# Designing a minibinder for a threonyl-tRNA synthetase editing domain

The target is a threonyl-tRNA synthetase editing domain-containing protein from Actinoallomurus.

Target sequence: MKILCLECRATEYVLEYPTQSSVELENTALPSLNWDHCLLLLVTIEPGDSKKVRHAAKAVRRVFRKTNAKSIVINGFAHLSHTLASIEESHQAIAALRDRLMESIPCQVEMTPFGWQKSFKLDVMGNSGSQRFIHV

Starting binder: DEKEERRELREAAEKLLRYLVRQAQKSGSKEDREEAAAALERFRAYLAKNPDPDDDDEEGLAAAMSFKPRVKMSDWER

Backbone model:
Amino acid sequence: MKILCLECRATEYVLEYPTQSSVELENTALPSLNWDHCLLLLVTIEPGDSKKVRHAAKAVRRVFRKTNAKSIVINGFAHLSHTLASIEESHQAIAALRDRLMESIPCQVEMTPFGWQKSFKLDVMGNSGSQRFIHV
Amino acid sequence: DEKEERRELREAAEKLLRYLVRQAQKSGSKEDREEAAAALERFRAYLAKNPDPDDDDEEGLAAAMSFKPRVKMSDWER
Repeated sequence: MKILCLECRATEYVLEYPTQSSVELENTALPSLNWDHCLLLLVTIEPGDSKKVRHAAKAVRRVFRKTNAKSIVINGFAHLSHTLASIEESHQAIAALRDRLMESIPCQVEMTPFGWQKSFKLDVMGNSGSQRFIHV
Repeated sequence: DEKEERRELREAAEKLLRYLVRQAQKSGSKEDREEAAAALERFRAYLAKNPDPDDDDEEGLAAAMSFKPRVKMSDWER
């Protein structure tokens, strides 16, 4: 599992359209959301990574403690590896990571709607510890 | 080890910046395209000046990866 961790001064998404990889939206999914000072996780799932979610969650907690982020935002990102899990395994593993982080980190944890094209505003911080990489 | 972590972070950052440039070229304003290209160019200039990951420092690398792109992203698009 590969995670690029970006501490952002602000981020926002707006849903544009579902792709062929989209899954049914959760009833609580919103067409747009924004966050001030979040840790954005760009997550690539490799085959068998469902077994690594607990280890990945511990690594994310260590990174989060090094930041001043007020929340965690999780977005799937298929471009950190050449070896990708199936769409279904990727969605399930990212959702499991969200659930594990919600249990272990005392902040708001959000997963963006999976398989949607989104418009993002990113403002990535350039200070020490604001950008980290997790490989589990 | 720390050298391997720094190498992987550099690779991930370049993969992200290259992706953002491609997305901006497809659907970005002229300003968004220019900003995305400039962010990638600044990062590559840092790598050229610092060819050995052992010479990285957290502040220098983080500053080189700092950017404000407006982008379109999908999770598992081809």

Every structure here is a computed model, and every binding outcome is a prediction rather than a measurement.

1. With Y19K and S66V, the binder is predicted to hold the target far more loosely than the starting design, our first reference. Binder Y19, in the first helix, normally rests against target F77 and H79, while the loop residue S66 hydrogen-bonds to the backbone of target V124. The variant has no reliable modeled placement, and the two mutations' effects can't be separated.

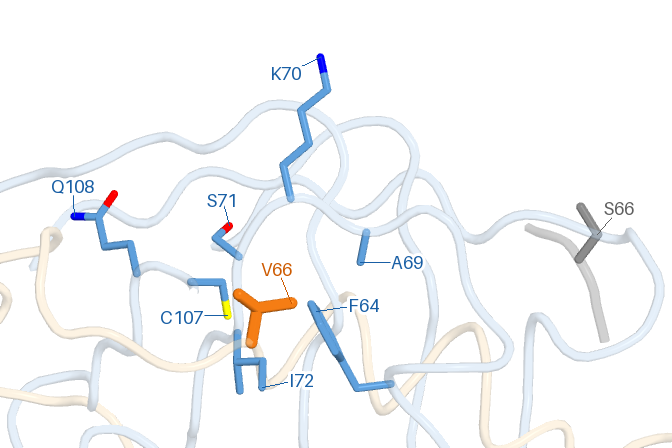
S66V overlaid on the earlier pose near target F64, K70 and C107, with the old side chain gray, the new one orange and target residues blue. Only one of the repeated predictions is pictured each time, with dashes for its possible hydrogen bonds; some don't hold up in repeat predictions, and the text doesn't count them.

2. Y19N alone sharply decreases predicted affinity, again leaving the binding position uncertain. Asparagine may be a poor partner for the rings of target F77 and H79, but without a dependable model that is a guess.

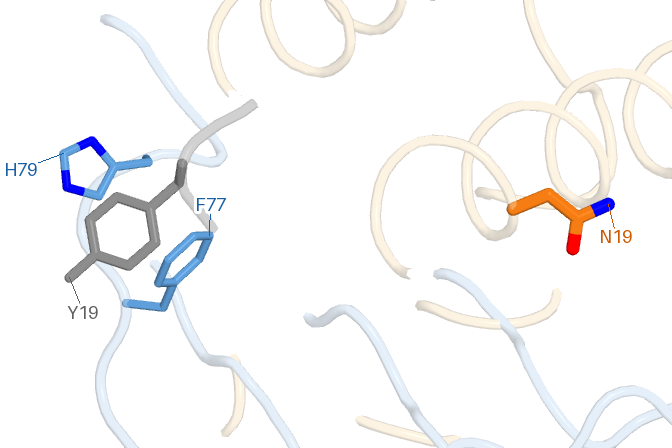
Y19N overlaid on the earlier pose, with target F77 and H79.

3. Together, Y19L and F67E hurt predicted binding badly. Besides losing the tyrosine, this variant puts a charge on the binder's strand, where F67 lies against target V124 and pairs with its backbone. Either mutation could be responsible, and no convincing complex emerges.

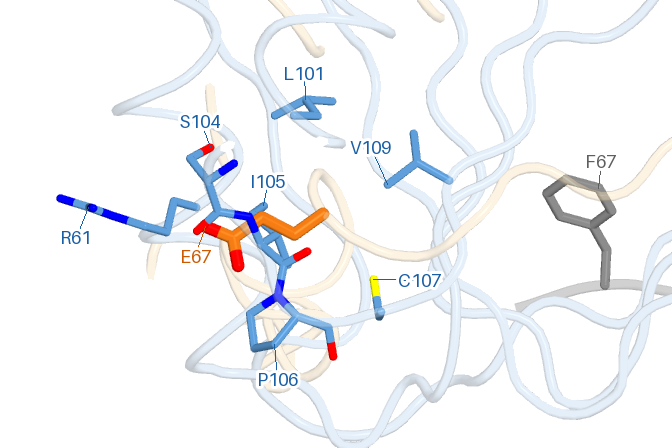
F67E overlaid on the earlier pose, with target R61, L101 and I105.

4. For A62I, expected affinity falls far below the reference. Binder A62, in the third helix, touches target G126, and isoleucine extends that contact to N127 and S128. Meanwhile binder E59 loses target S128, and binder S66 loses its bond to target V124. The branched side chain probably crowds the target loop and displaces its own neighbors.

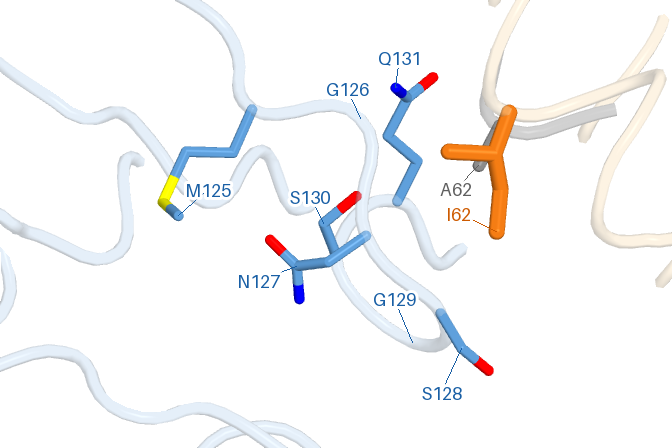
A62I beside the target stretch from M125 to Q131.

5. E58L with S74G appears to improve binding in the model. In the third helix, position 58 gives up a hydrogen bond to target S128 and a salt bridge to R132 for a backbone hydrogen bond to Q131. Loop position 74 swaps packing against target Q117 for a backbone bond to it. Binder E5 and M73 also pick up target F133 and L42, respectively, suggesting a better overall seating. Both mutations carry forward in the new reference.

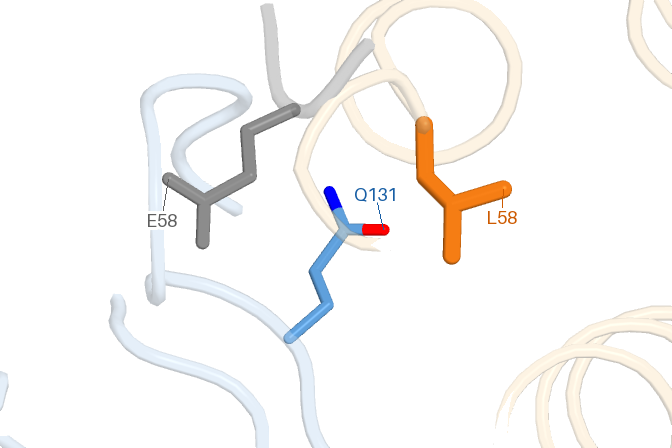
E58L with target Q131, the old binder overlaid on the new pose.

6. E77D has a neutral influence on predicted binding. The binder's loop glutamate only grazes target T19 and H79, whereas the shorter aspartate hydrogen-bonds to H79. Such bonds may gain little where water competes for them, and the reference stays.

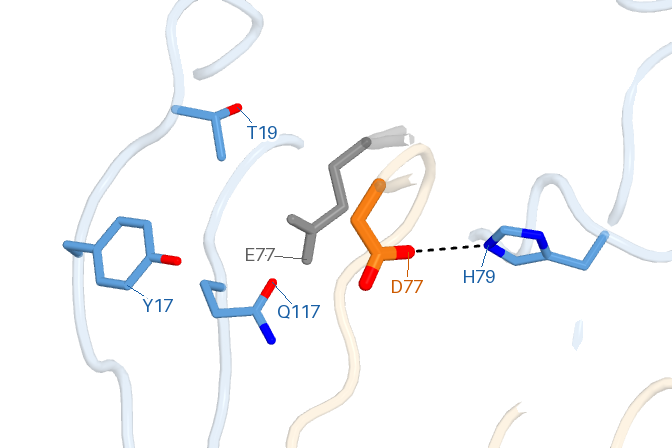
E77D with target Y17, T19, H79 and Q117.

7. With E2L, the binder is expected to bind much like the reference. Neither side chain at the start of the first helix makes lasting contact with the target, so the mutation is left behind.

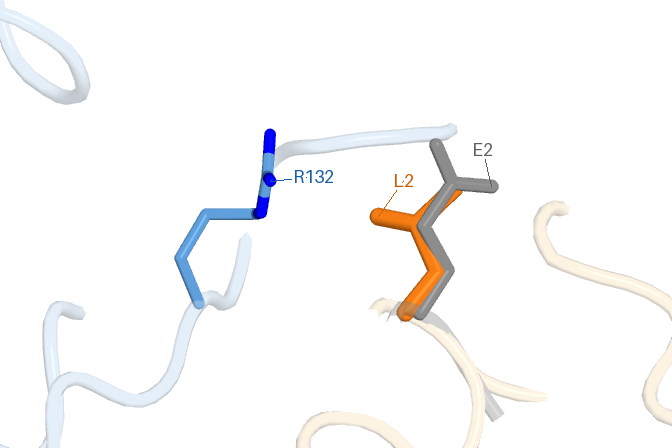
E2L with target R132.

8. Combining E31A and E77D leaves predicted affinity essentially unaltered. Position 31, in the binder's second helix, stays off the interface, and D77 again bonds to target H79. Binder K15 now touches target L80 but also nears the like-charged K2. Neither mutation is kept.

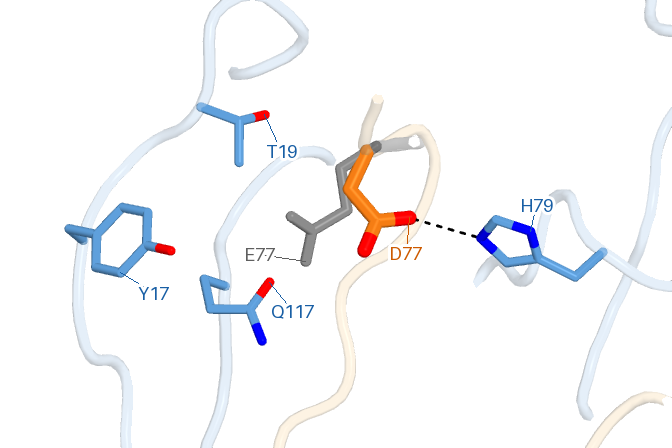
E77D in the double variant, with target T19, H79 and Q117.

9. D56Q is neutral for predicted binding and is not adopted. The binder's loop aspartate forms a salt bridge with target R132, while glutamine finds no stable partner. That charge pair seems dispensable.

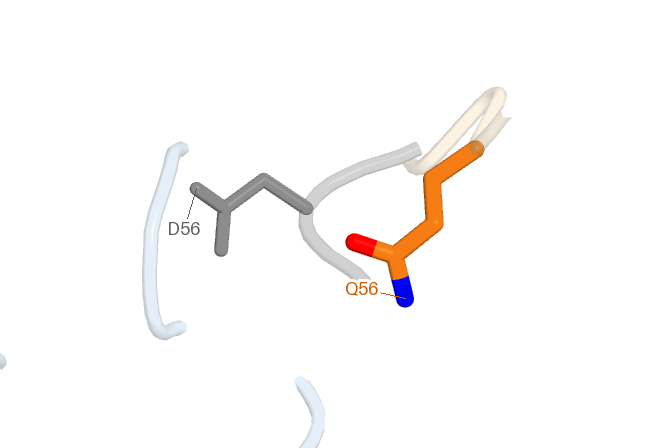
D56Q, the old binder overlaid on the new pose, with no target residue near enough to draw.

10. For L61H with D75F, computed affinity declines from the reference. In the third helix, histidine keeps little of leucine's contact with target Q131. At loop position 75, phenylalanine reaches target I94 but sacrifices a salt bridge to K118 and a hydrogen bond to the G115 backbone. Those polar links may be worth more than the added hydrophobic contact, though L61H could also be the cause.

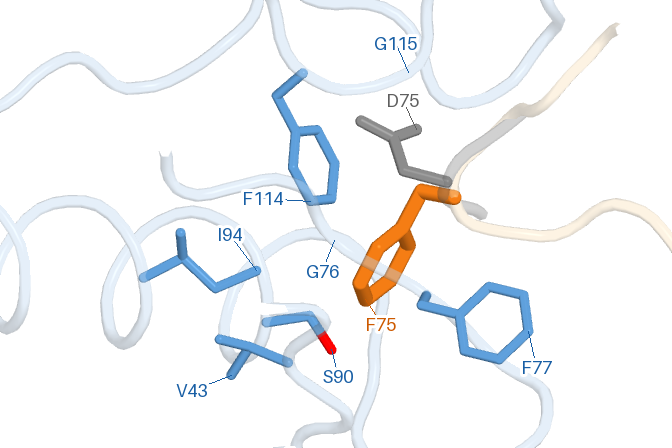
D75F with target G76, I94, F114 and G115.

11. L16F appears to have no real effect on modeled binding. This first-helix position keeps target L42 and F77 while trading L4 for L122. The hydrophobic patch seems to accept either side chain, and leucine stays.

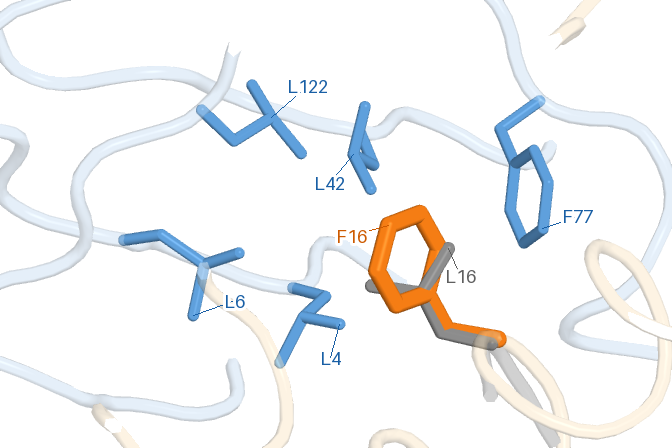
L16F with target L4, L6, L42, F77 and L122.

12. Y19S has little influence on predicted binding and is not carried forward. Serine still touches target F77 and H79. Elsewhere, binder R6 gains a bond to the target's Q131 backbone, and binder K72 loses its salt bridge to target E16. An aromatic ring is apparently not essential at 19 in this reference. The contacts don't explain why serine is tolerated when asparagine, tried on the starting design, is not.

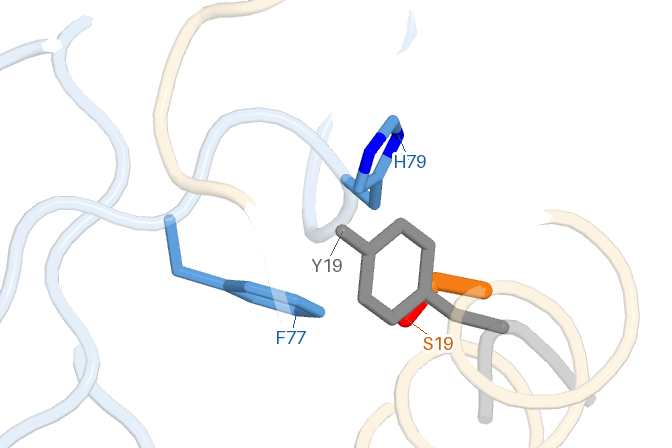
Y19S with target F77 and H79.

13. With E5V, the binder is predicted to hold the target about as tightly as the reference. Valine nearly loses the contact this first-helix glutamate makes with target F133, which suggests that contact contributes little. E5 remains.

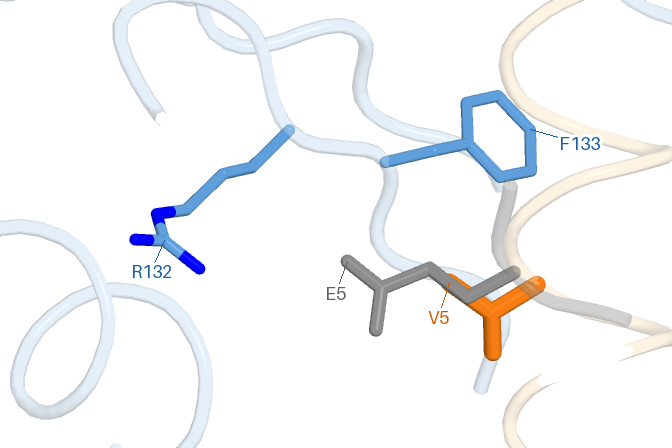
E5V with target R132 and F133.

14. A12L decreases predicted affinity. The binder's alanine fits against target L4 and F133, whereas leucine keeps F133 but shifts from L4 to L80. Along the same helix, binder E8 and L9 lose their packing against target H135 and R132, respectively. The extra bulk likely nudges the helix out of place.

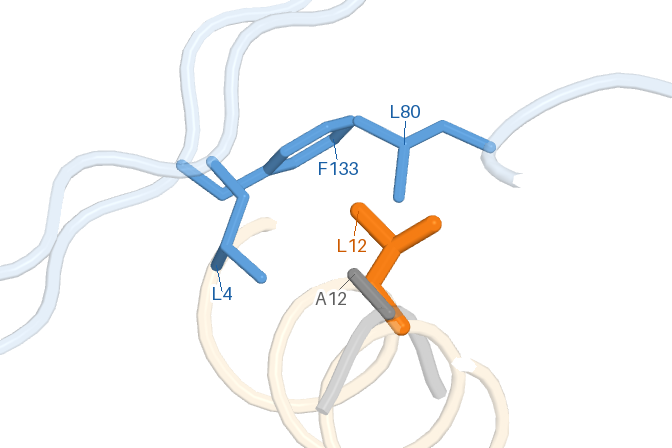
A12L with target L4, L80 and F133.

15. M65L neither helps nor hurts predicted binding. In the reference, this third-helix methionine touches target L122 and V124, while leucine reaches only V124. A shorter hydrophobic side chain seems sufficient but offers no advantage, so M65 stays.

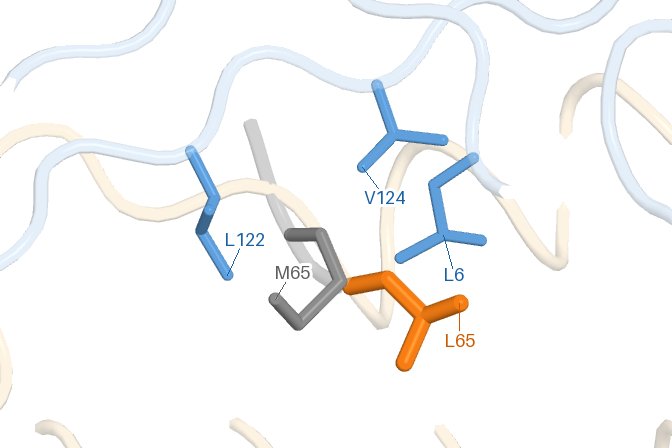
M65L with target L6, L122 and V124.

16. For P69I, expected affinity improves on the reference. There, the proline in the binder's strand only brushes target F120, having lost the backbone bond to L122 seen in the starting design. Isoleucine restores that pairing. Unlike proline, it has a backbone NH and favors an extended strand, which plausibly explains the gain. This variant becomes the reference.

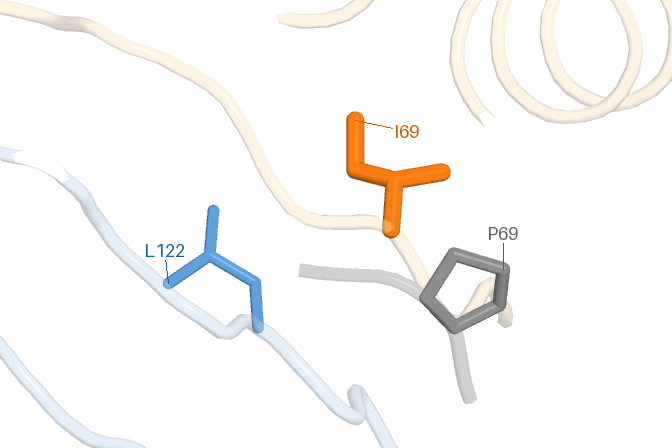
P69I with target L122, the old binder overlaid on the new pose.

17. E8W with K68F appears to impair modeled binding severely. Binder E8 packs against target F133 and H135 and hydrogen-bonds to H135, while tryptophan holds no steady contact. On the strand, position 68 leaves target D123 and only skims L122. Binder L9 also loses target Q131 and R132. The interface seems to shift, but neither mutation can be singled out.

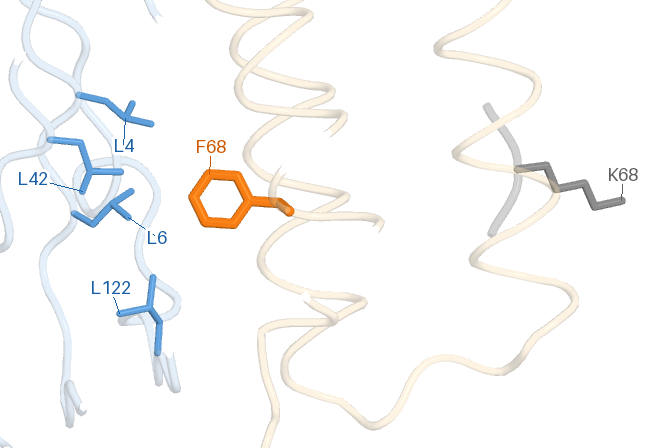
K68F with target L4, L6, L42 and L122, the old binder overlaid on the new pose.

18. The reversion G74S is neutral in the binding prediction, so glycine stays. Serine packs against target Q117 again in place of the backbone bond. This suggests E58L supplied the gain in variant 5, although P69I is now present too.

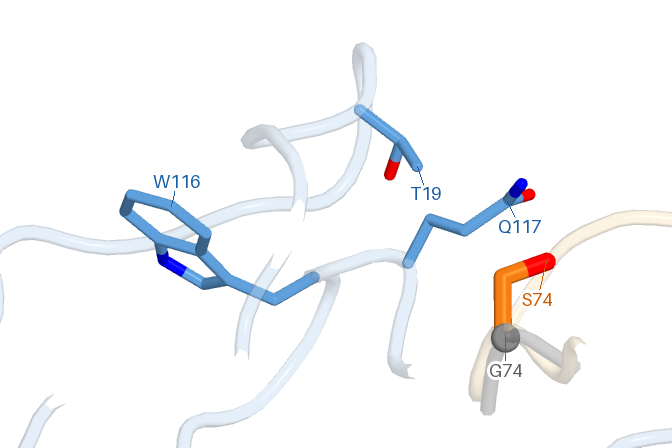
G74S with target T19, W116 and Q117.

19. With Y19R and M73S, the binder is predicted to bind far more loosely, and its placement becomes unreliable. M73, on the binder's strand, normally lies against target F77 and F120, a surface serine would hardly cover. Arginine also brings a charge to the position facing target F77 and H79. Either could account for the drop.

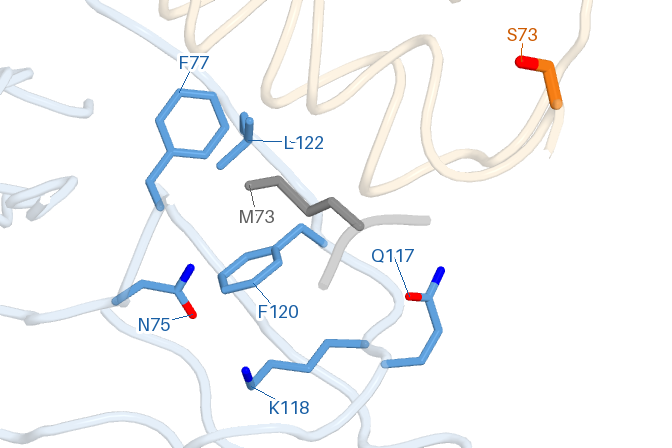
M73S overlaid on the earlier pose, with target F77, K118 and F120.

The best design is variant 16, carrying E58L, P69I and S74G. It is predicted to bind far better than the start, with a confidently modeled interface.

Final binder: DEKEERRELREAAEKLLRYLVRQAQKSGSKEDREEAAAALERFRAYLAKNPDPDDDDLEGLAAAMSFKIRVKMGDWER

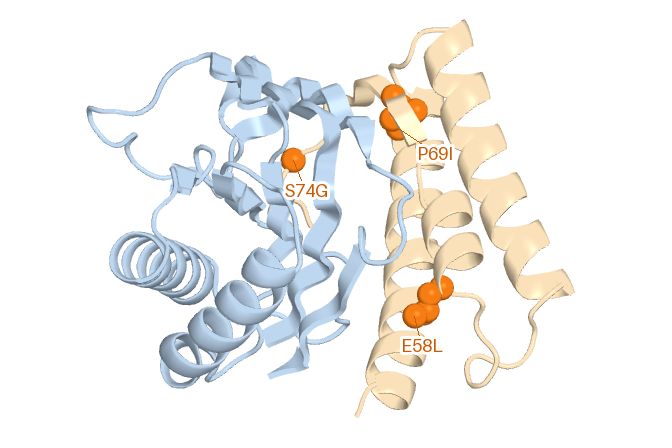
The final complex, with the target pale blue, the binder pale orange and side chains that differ from the start as orange spheres.

So what does this target want? The predictions favor a binder strand, F67 through M73, that pairs backbone to backbone with target K118, F120, L122 and V124. Isoleucine suits position 69 better than proline. Hydrophobic F67 and M73 cover the neighboring surface, while binder R70 and K72 form salt bridges with target E12 and E16.

On the binder's helices, the models prefer small side chains at 12 and 62, where leucine and isoleucine respectively lower predicted affinity. They accept leucine or phenylalanine at 16 and methionine or leucine at 65, and probably favor leucine over glutamate at 58. Position 19 takes tyrosine or serine. Asparagine there is best avoided, and lysine, leucine and arginine appear only in poorly faring double variants.

In the binder's tail, D75 links to target G115 and K118, and W76 nestles among target T44, I45, F77 and F114, though it is never mutated. The predictions favor keeping binder E8, K68 and D75 over aromatic replacements, with the caveat that each is tested only alongside another mutation. The substitutions tried at binder positions 2, 5, 31, 56 and 77 make little predicted difference.